# Mutations in a nanobody designed against cytochrome c

The target was a cytochrome c from Pseudomonadota, possibly a single domain of the full protein. The site was a helical surface mixing hydrophobic, polar and charged side chains.

Target sequence: MANKTLLITALLCSCTFARAETDARQLVELPEMMQTHMMSNMRDHLQAINEIITYLADGNLDKAAVIAEQRLGMSSLDEHGASHMAGFMPEGMRNAGTEMHKAASRFALKAEEGELLPAYAMLKEITAACVACHAHYRIR

Starting nanobody: QVQLVESGGGLVRTGGSLRLSCAASGSNASIFRVKWYRQAPGLQREWIATIYRRRTAEYASSVEGRFTGSRENEETVYLYLNNLEPEDTAVYYCEVLTMEELEFYWGQGTQVTVSS

Predicted starting complex, target first:
């Protein structure tokens, strides 16, 4: 019975230790209203990516292209308020955002060609840009 | 470098029609997507239409059913303005997103004046 109690204690200590100060990302100070808007944009981006993947899985590359350009591509910048937020972002964050939107537009163009694997290859460029920004920046 | 020219504006009576042109020229001037805006003096620029590459288009509610965009070729897009009203009087601009560089360009605008 004592050995099982020691195992439980060790697991609790490991959990506590694993939560210590791991966030080395740069805090980007945004006004509260822009933080809310940014978080809404991130949820919308995730929904757009899910819809793109759904249409790709169904073999509907035309709809995948439309969603990508309208919701995620360079055509979506006004909807997401990109110009208003750009002045509050570090250059690296702005560049990662621009590259994500450009990658989505390139995906849309490639998906219109109707070949699944080439379109899929462009999708990885979108998510790589997402990872680049999320690996380096936090807003809270 | 890309240059963008809007044309086709003019003076027209209420109920009249015009065809605006958005023409890009220069190296890598192929158009991926065009947004049309209009602006009366002293007012904010108003989005009115987006013409995507594959004939898909979106319109502001104020112009839907009256304005129609079409792609003439890789470097020219038209906007047909029908059943014009005095409230449509403005300078009309196109914003081009280029296909290869994915960069934005604006023209200097074309004036549309609708008389009663």
């Amino acid at each position: 019975m004592a050995n099982k109690t020691l195992l439980i204690t060790a697991l609790l200590c490991s959990c506590t230790f694993a939560r210590a100060e791991t966030d080395a990302r740069q805090l980007v100070e945004l006004p509260e209203m822009m933080q809310t808007h940014m978080m809404s944009n991130m949820r919308d981006h995730l929904q757009a990516i899910n819809e793109i993947i759904t249409y790709l899985a169904d073999g509907n590359l035309d709809k995948a292209a439309v969603i990508a350009e309208q919701r995620l591509g360079m055509s979506s910048l006004d909807e997401h308020g990109a110009s208003h937020m750009a002045g509050f972002m570090p250059e690296g964050m702005r560049n990662a955002g621009t590259e994500m939107h450009k990658a989505a537009s390139r995906f849309a163009l490639k998906a219109e060609e109707g070949e699944l694997l080439p379109a899929y290859a462009m999708l990885k460029e979108i998510t790589a840009a997402c990872v680049a920004c999320h690996a380096h920046y936090r807003i809270r | 470098q890309v240059q963008l020219v809007e044309s086709g504006g003019g003076l027209v009576r209420t109920g009249g029609s015009l065809r605006l042109s958005c023409a890009a020229s220069g190296s890598n001037a192929s158009i991926f997507r065009v947004k049309w805006y209009r602006q009366a003096p002293g007012l904010q620029r108003e989005w009115i239409a987006t013409i995507y590459r594959r004939r898909t288009a979106e319109y502001a509610s104020s112009v839907e059913g009256r304005f129609t965009g079409s792609r003439e070729n890789e470097e020219t897009v038209y906007l047909y303005l029908n059943n014009l009203e005095p409230e449509d009087t403005a300078v009309y601009y196109c914003e081009v997103l280029t296909m290869e560089e994915l960069e934005f360009y604006w023209g200097q605008g074309t004036q549309v004046t609708v008389s009663s």

Nothing here was measured: all structures and effects are computed predictions. Residues are numbered sequentially along each chain, without an antibody numbering scheme. Each mutant was built from and compared with the reference, the best design up to that point, beginning with the starting nanobody.

## Arginine 33 to lysine

Changing arginine 33 to lysine in CDR1 was modeled, and it appeared to impair binding. The arginine had hydrogen-bonded to target Ser75, but the mutant could not be placed reliably. Lysine keeps the charge, so arginine's reach or hydrogen-bonding geometry may have mattered. The reference stood.

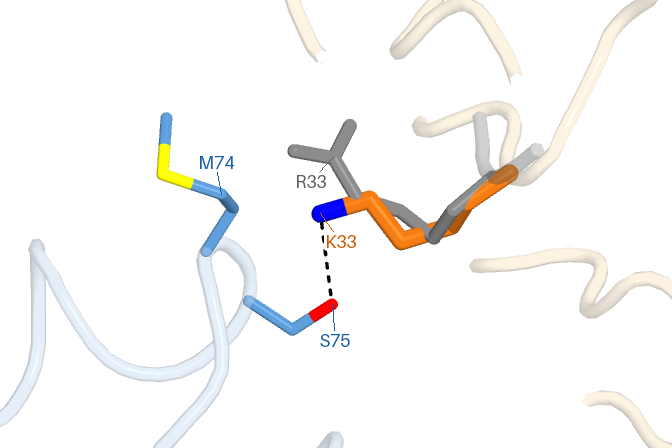
Arginine 33 to lysine beside target Met74 and Ser75, with the old side chain gray, the new one orange and target residues blue. Here and below, any dashes link polar atoms that lie close in one sampled model; the description keeps to bonds found in a majority of the models.

## Phenylalanine 104 to glycine

With phenylalanine 104 changed to glycine, predicted affinity fell sharply. This CDR3 ring had rested against target Met74 and Leu77. No dependable pose emerged, and removing the side chain probably uncovered that hydrophobic patch or loosened the loop. The mutation was dropped.

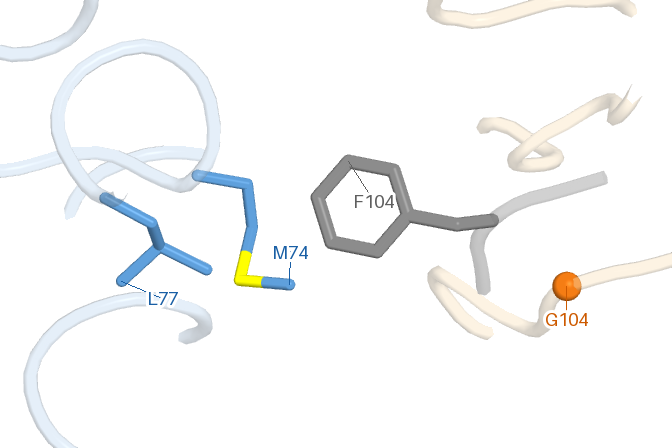
Phenylalanine 104 to glycine beside target Met74 and Leu77.

## Lysine 35 to arginine and tyrosine 52 to serine

For predicted binding, lysine 35 to arginine with tyrosine 52 to serine was detrimental. Binder Lys35 in CDR1 had formed a salt bridge with target Asp78, while Tyr52 in CDR2 lay against target Glu69 and Gln70. The mutant's placement was uncertain, and either the bulkier cation or the missing ring could have been responsible. Neither mutation was kept.

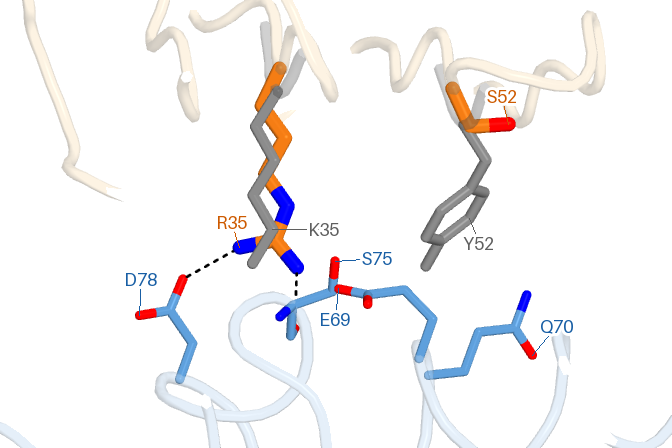
Lysine 35 to arginine and tyrosine 52 to serine, with target Glu69, Gln70, Ser75 and Asp78.

## Phenylalanine 104 to tryptophan

The computed binding verdict on phenylalanine 104 to tryptophan was much worse, and the reference stood. No reliable pose replaced the contacts with target Met74 and Leu77. Alongside the glycine result, this suggested a position suited to a side chain of intermediate size.

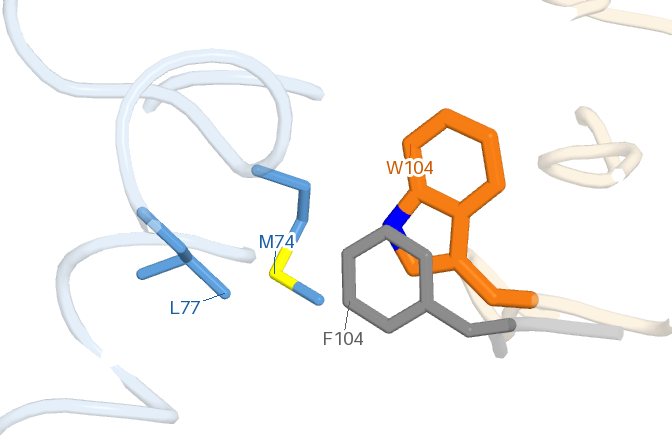
Phenylalanine 104 to tryptophan beside target Met74 and Leu77.

## Arginine 53 to serine

Introducing arginine 53 to serine gave looser predicted binding and was not kept. This CDR2 arginine had leaned on target Leu109 and paired with Glu112. Serine has neither the length nor the charge to do the same, though the mutant's pose was too uncertain to establish the cause.

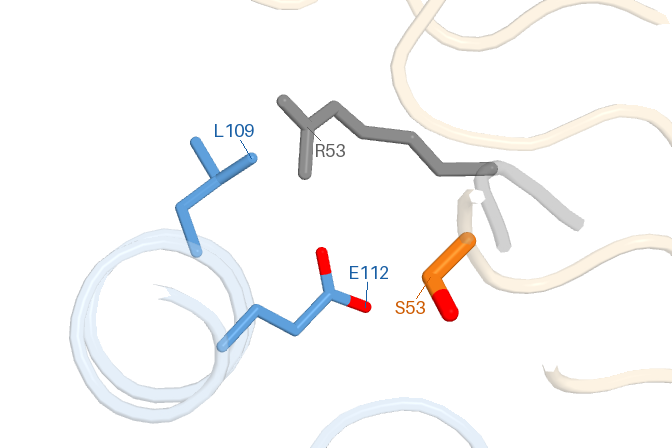
Arginine 53 to serine beside target Leu109 and Glu112.

## Tyrosine 52 to methionine and arginine 53 to glycine

Tyrosine 52 to methionine with arginine 53 to glycine appeared in the model to leave binding about the same, so the reference stayed. Methionine met target Ala65, Val66 and Glu69, where tyrosine had met Glu69 and Gln70. Glycine only grazed target Glu112, and the binder's Lys35 salt bridge was among the other contacts lost.

However, binder Arg55 gained a salt bridge with target Asp62, and both Arg54 and Arg55 made backbone-mediated hydrogen bonds to target Glu112. The loop seemed able to compensate for losing Arg53 here, although it had not with serine.

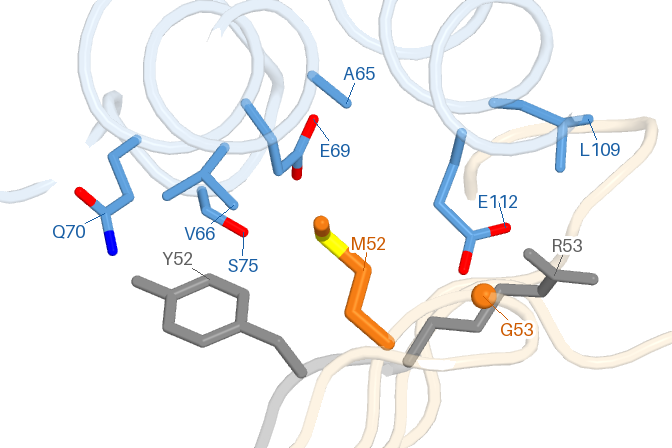
Tyrosine 52 to methionine and arginine 53 to glycine, with target Ala65, Val66, Glu69, Gln70, Ser75, Leu109 and Glu112.

## Tyrosine 52 to phenylalanine

With tyrosine 52 changed to phenylalanine, predicted affinity stayed roughly put. The ring still lay against target Glu69 and Gln70, so the hydroxyl seemed dispensable in this pose. The salt bridge from binder Lys35 to target Asp78 disappeared without evident cost. Tyrosine was retained.

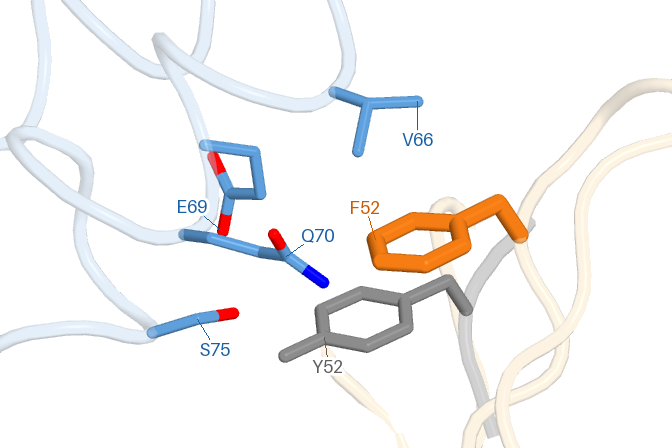
Tyrosine 52 to phenylalanine, with target Val66, Glu69, Gln70 and Ser75.

## Arginine 54 to leucine and leucine 102 to histidine

For predicted binding, arginine 54 to leucine with leucine 102 to histidine was highly detrimental, and both were dropped. Binder Arg54 in CDR2 had paired with target Asp62 and touched Glu112. Binder Leu102 in CDR3 had nestled against target Lys102, Ser105 and Arg106. The mutant, which had no trustworthy pose, gave up both a charge near acidic residues and an aliphatic contact, and these effects could not be separated.

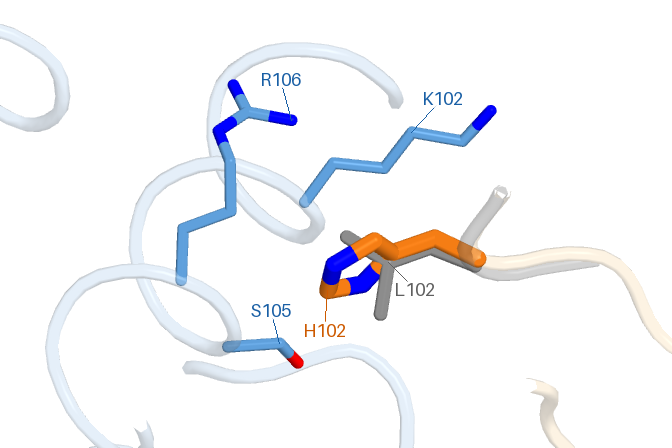
Leucine 102 to histidine, laid onto the reference pose, with target Lys102, Ser105 and Arg106.

## Arginine 54 to lysine and leucine 97 to glutamate

The computed verdict on arginine 54 to lysine with leucine 97 to glutamate was much poorer binding, so the reference stood. No convincing pose was found. Lysine preserved the charge facing target Asp62, whereas glutamate put a charge where binder Leu97 in CDR3 had touched hydrophobic target Met74. That made glutamate the likelier cause, though it was not tested alone.

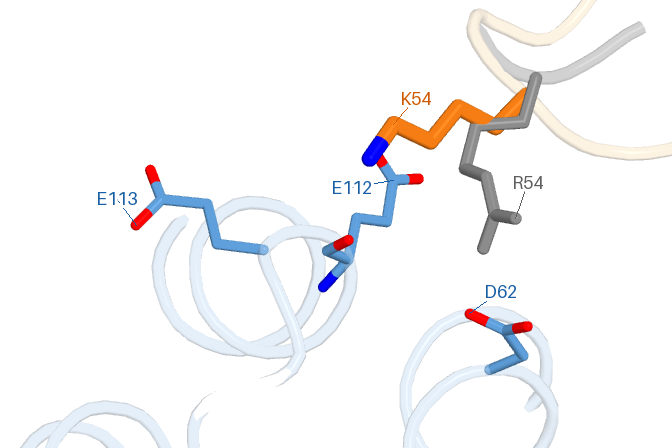
Arginine 54 to lysine, laid onto the reference pose, with target Asp62, Glu112 and Glu113.

## Leucine 97 to histidine and glutamate 101 to tyrosine

Introducing leucine 97 to histidine with glutamate 101 to tyrosine gave far looser predicted binding and an unresolved pose. Binder Glu101 in CDR3 had only brushed target Lys102, while Leu97 had sat against target Met74. A polar ring may have suited the methionine poorly, but the tyrosine could also have contributed. Neither was kept.

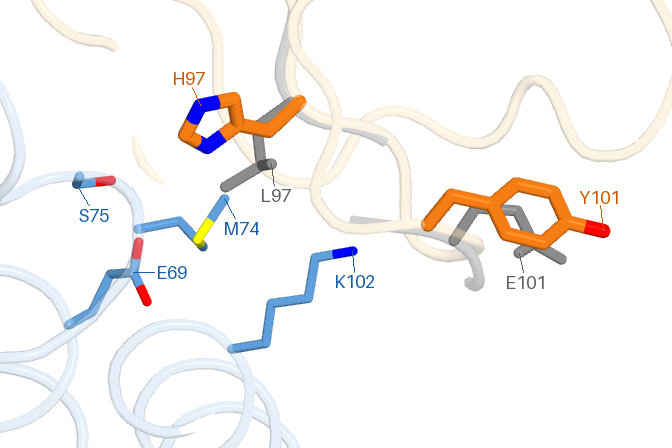
Glutamate 101 to tyrosine and leucine 97 to histidine, laid onto the reference pose, with target Glu69, Met74, Ser75 and Lys102.

## Arginine 54 to lysine and phenylalanine 104 to leucine

Arginine 54 to lysine with phenylalanine 104 to leucine was modeled, and it appeared to enhance binding. Lysine kept the salt bridge with target Asp62 and the contact with Glu112, adding a hydrogen bond to the Glu112 backbone. Leucine only skimmed target Met74 and Leu77, so close packing there was apparently not essential.

Elsewhere, binder Phe32 reached target Ala108 and binder Thr56 reached target Val66. The binder lost the Lys35 salt bridge, along with packing from Tyr52 to target Gln70 and from Arg53 to target Leu109. Neither mutation could be credited alone, and both entered the new reference.

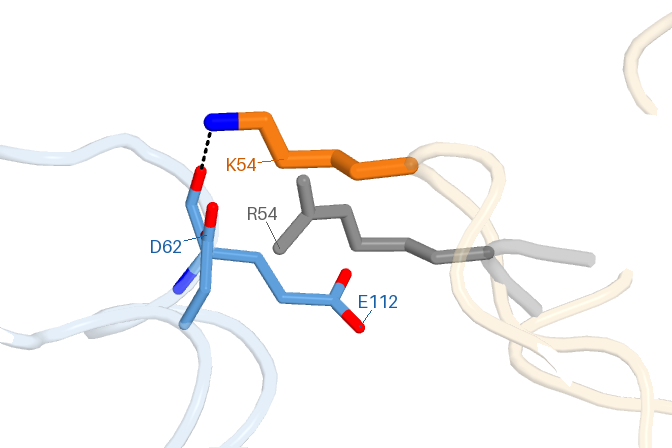
Arginine 54 to lysine beside target Asp62 and Glu112.

## Glutamate 58 to serine

With glutamate 58 changed to serine, predicted affinity hardly moved. This CDR2 glutamate had only grazed target Val66 and Gln70, and serine made no lasting contact, as would fit a peripheral position. The reference was unchanged.

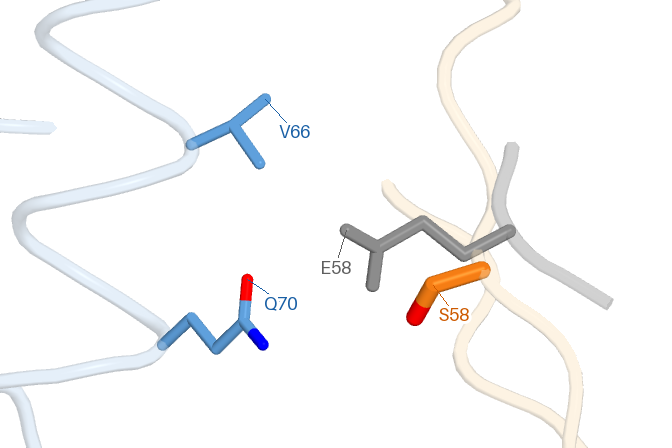
Glutamate 58 to serine beside target Val66 and Gln70.

## Leucine 97 to methionine

For predicted binding, leucine 97 to methionine was severely detrimental and was discarded. The contact with target Met74 gave way to an uncertain pose. Since methionine is also hydrophobic, leucine's compact, branched shape probably mattered as well as its chemistry.

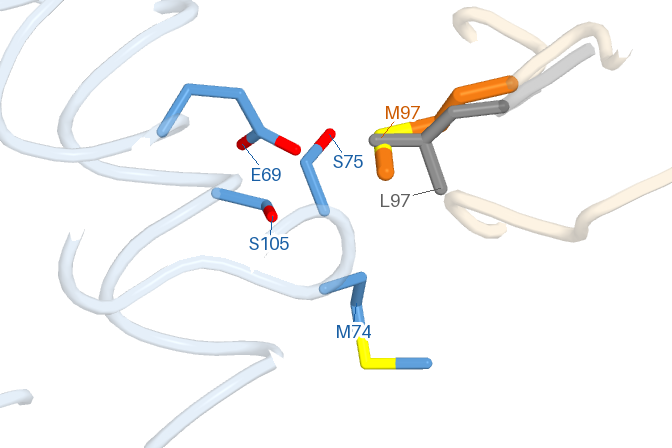
Leucine 97 to methionine, with target Glu69, Met74, Ser75 and Ser105.

## Leucine 97 to phenylalanine and methionine 99 to isoleucine

The computed verdict on leucine 97 to phenylalanine with methionine 99 to isoleucine was far weaker binding, and the pair was dropped. These CDR3 positions had touched target Met74 and Leu109, respectively, but the mutant could not be positioned reliably. Both replacements were hydrophobic, which pointed to a problem of shape.

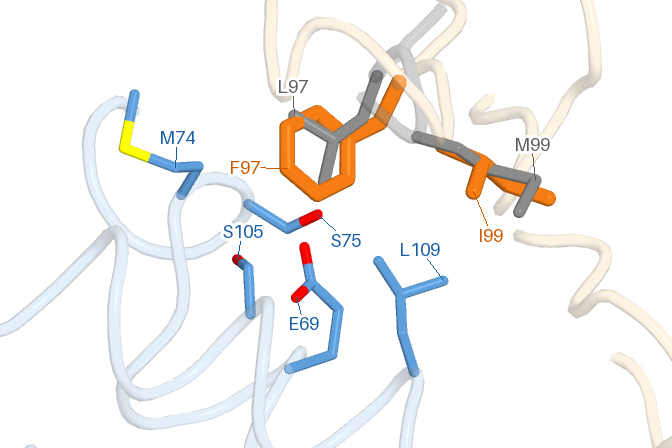
Leucine 97 to phenylalanine and methionine 99 to isoleucine, with target Glu69, Met74, Ser75, Ser105 and Leu109.

## Methionine 99 to isoleucine

Introducing methionine 99 to isoleucine alone gave tighter predicted binding, and this mutant became the reference. Both side chains touched target Leu109, so the contacts did not explain the gain, although the less flexible isoleucine may have fitted more snugly. The result implicated Phe97 in the preceding mutant's decline.

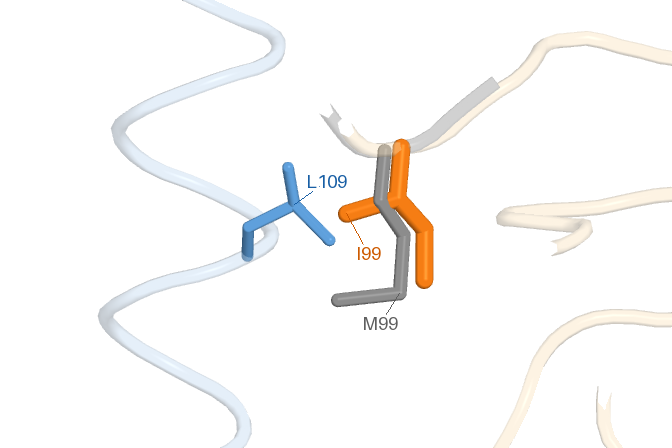
Methionine 99 to isoleucine beside target Leu109.

## Phenylalanine 32 to alanine

Phenylalanine 32 to alanine in CDR1 appeared in the model to enhance binding greatly, and it was carried forward. The ring had spanned target Glu69, Ser105, Ala108 and Leu109, whereas alanine touched only Leu109. Binder Tyr52 gained a hydrogen bond to target Gln70, and the backbones of Arg53 and Lys54 hydrogen-bonded to target Glu112.

These gains came despite the loss of salt bridges from binder Arg53 to target Glu112 and from binder Lys54 to target Asp62. Removing the bulky ring may have let CDR2 settle more favorably against the helices.

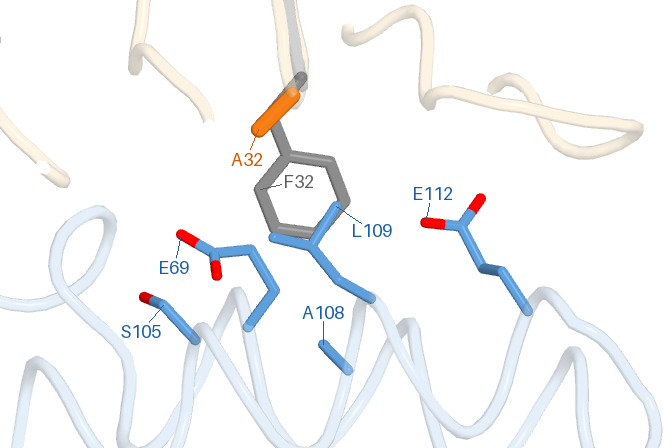
Phenylalanine 32 to alanine, with target Glu69, Ser105, Ala108, Leu109 and Glu112.

## Leucine 102 to glutamate

With leucine 102 changed to glutamate, predicted affinity dropped steeply, and the reference stood. Leucine had lain against target Lys102 and Arg106, but glutamate paired with neither and instead hydrogen-bonded to target Thr98. Hydrogen bonds from binder Lys35 to the target Ser75 backbone and from binder Tyr52 to target Gln70 also vanished. The basic residues had probably offered leucine their aliphatic stems as a packing surface.

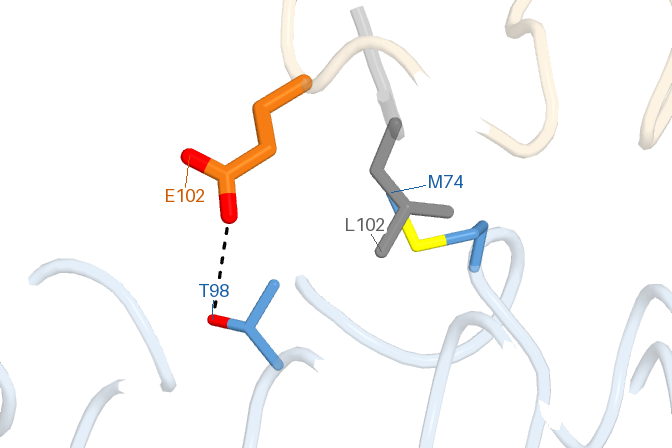
Leucine 102 to glutamate, with the old binder laid onto the new pose, showing target Met74 and Thr98.

## Isoleucine 99 to arginine

For predicted binding, isoleucine 99 to arginine was detrimental and was not kept. Arginine still touched target Leu109 and added a salt bridge with Glu113, but hydrogen bonds from binder Tyr52 to target Gln70 and from the binder Lys54 backbone to target Glu112 were lost. The long side chain may have disturbed the seating of CDR2.

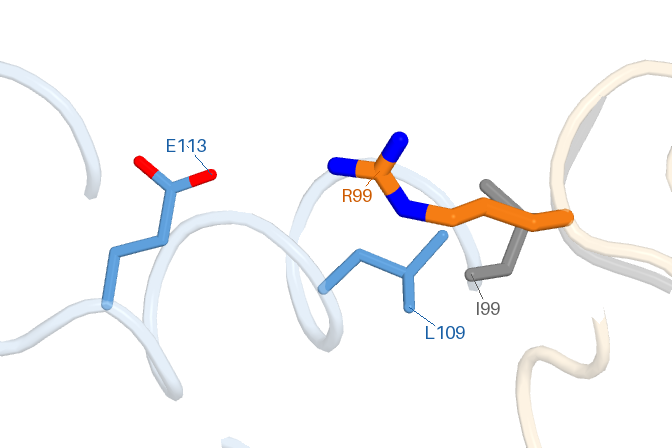
Isoleucine 99 to arginine beside target Leu109 and Glu113.

## The resulting design

The best design carried phenylalanine 32 to alanine, arginine 54 to lysine, methionine 99 to isoleucine and phenylalanine 104 to leucine. Its interface was modeled with confidence, and its predicted binding was far better than at the start.

Final nanobody: QVQLVESGGGLVRTGGSLRLSCAASGSNASIARVKWYRQAPGLQREWIATIYRKRTAEYASSVEGRFTGSRENEETVYLYLNNLEPEDTAVYYCEVLTIEELELYWGQGTQVTVSS

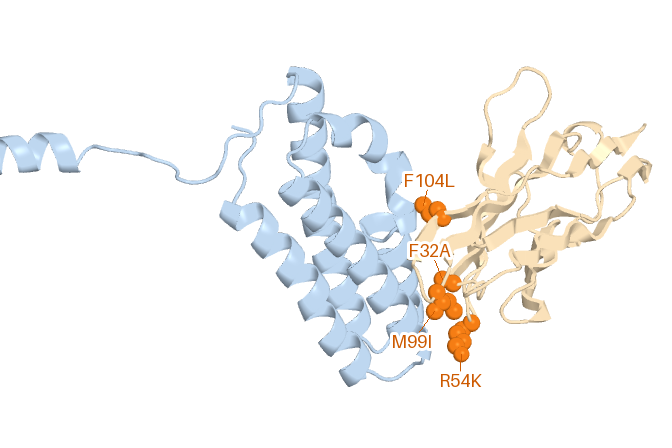
The final complex, with the target pale blue, the binder pale orange and side chains that differ from the start as orange spheres.

## What this target wanted from a binder

The predictions favored compact aliphatic side chains on the binder: Leu97 against target Met74, Ile99 and a small Ala32 against target Leu109, and Leu102 along target Lys102 and Arg106. Leucine also served at binder position 104, where it was tested only alongside Lys54.

Around these, the favored design used binder Arg33 and Lys35 to hydrogen-bond with target Ser75, and binder Glu103 to pair with target Lys102. In CDR2, Tyr52 lay against target Val66 and Glu69 and bonded to Gln70, the backbone at positions 53 and 54 engaged target Glu112, and Arg55 paired with target Asp62.

The predictions argued against replacing binder Leu97, since every mutant that did so fared far worse. They also disfavored glycine or tryptophan at 104, lysine at 33, serine at 53, a bulky ring at 32, and trading aliphatic packing for arginine at 99 or glutamate at 102. Overall, they rewarded a good fit to the helices more consistently than added salt bridges.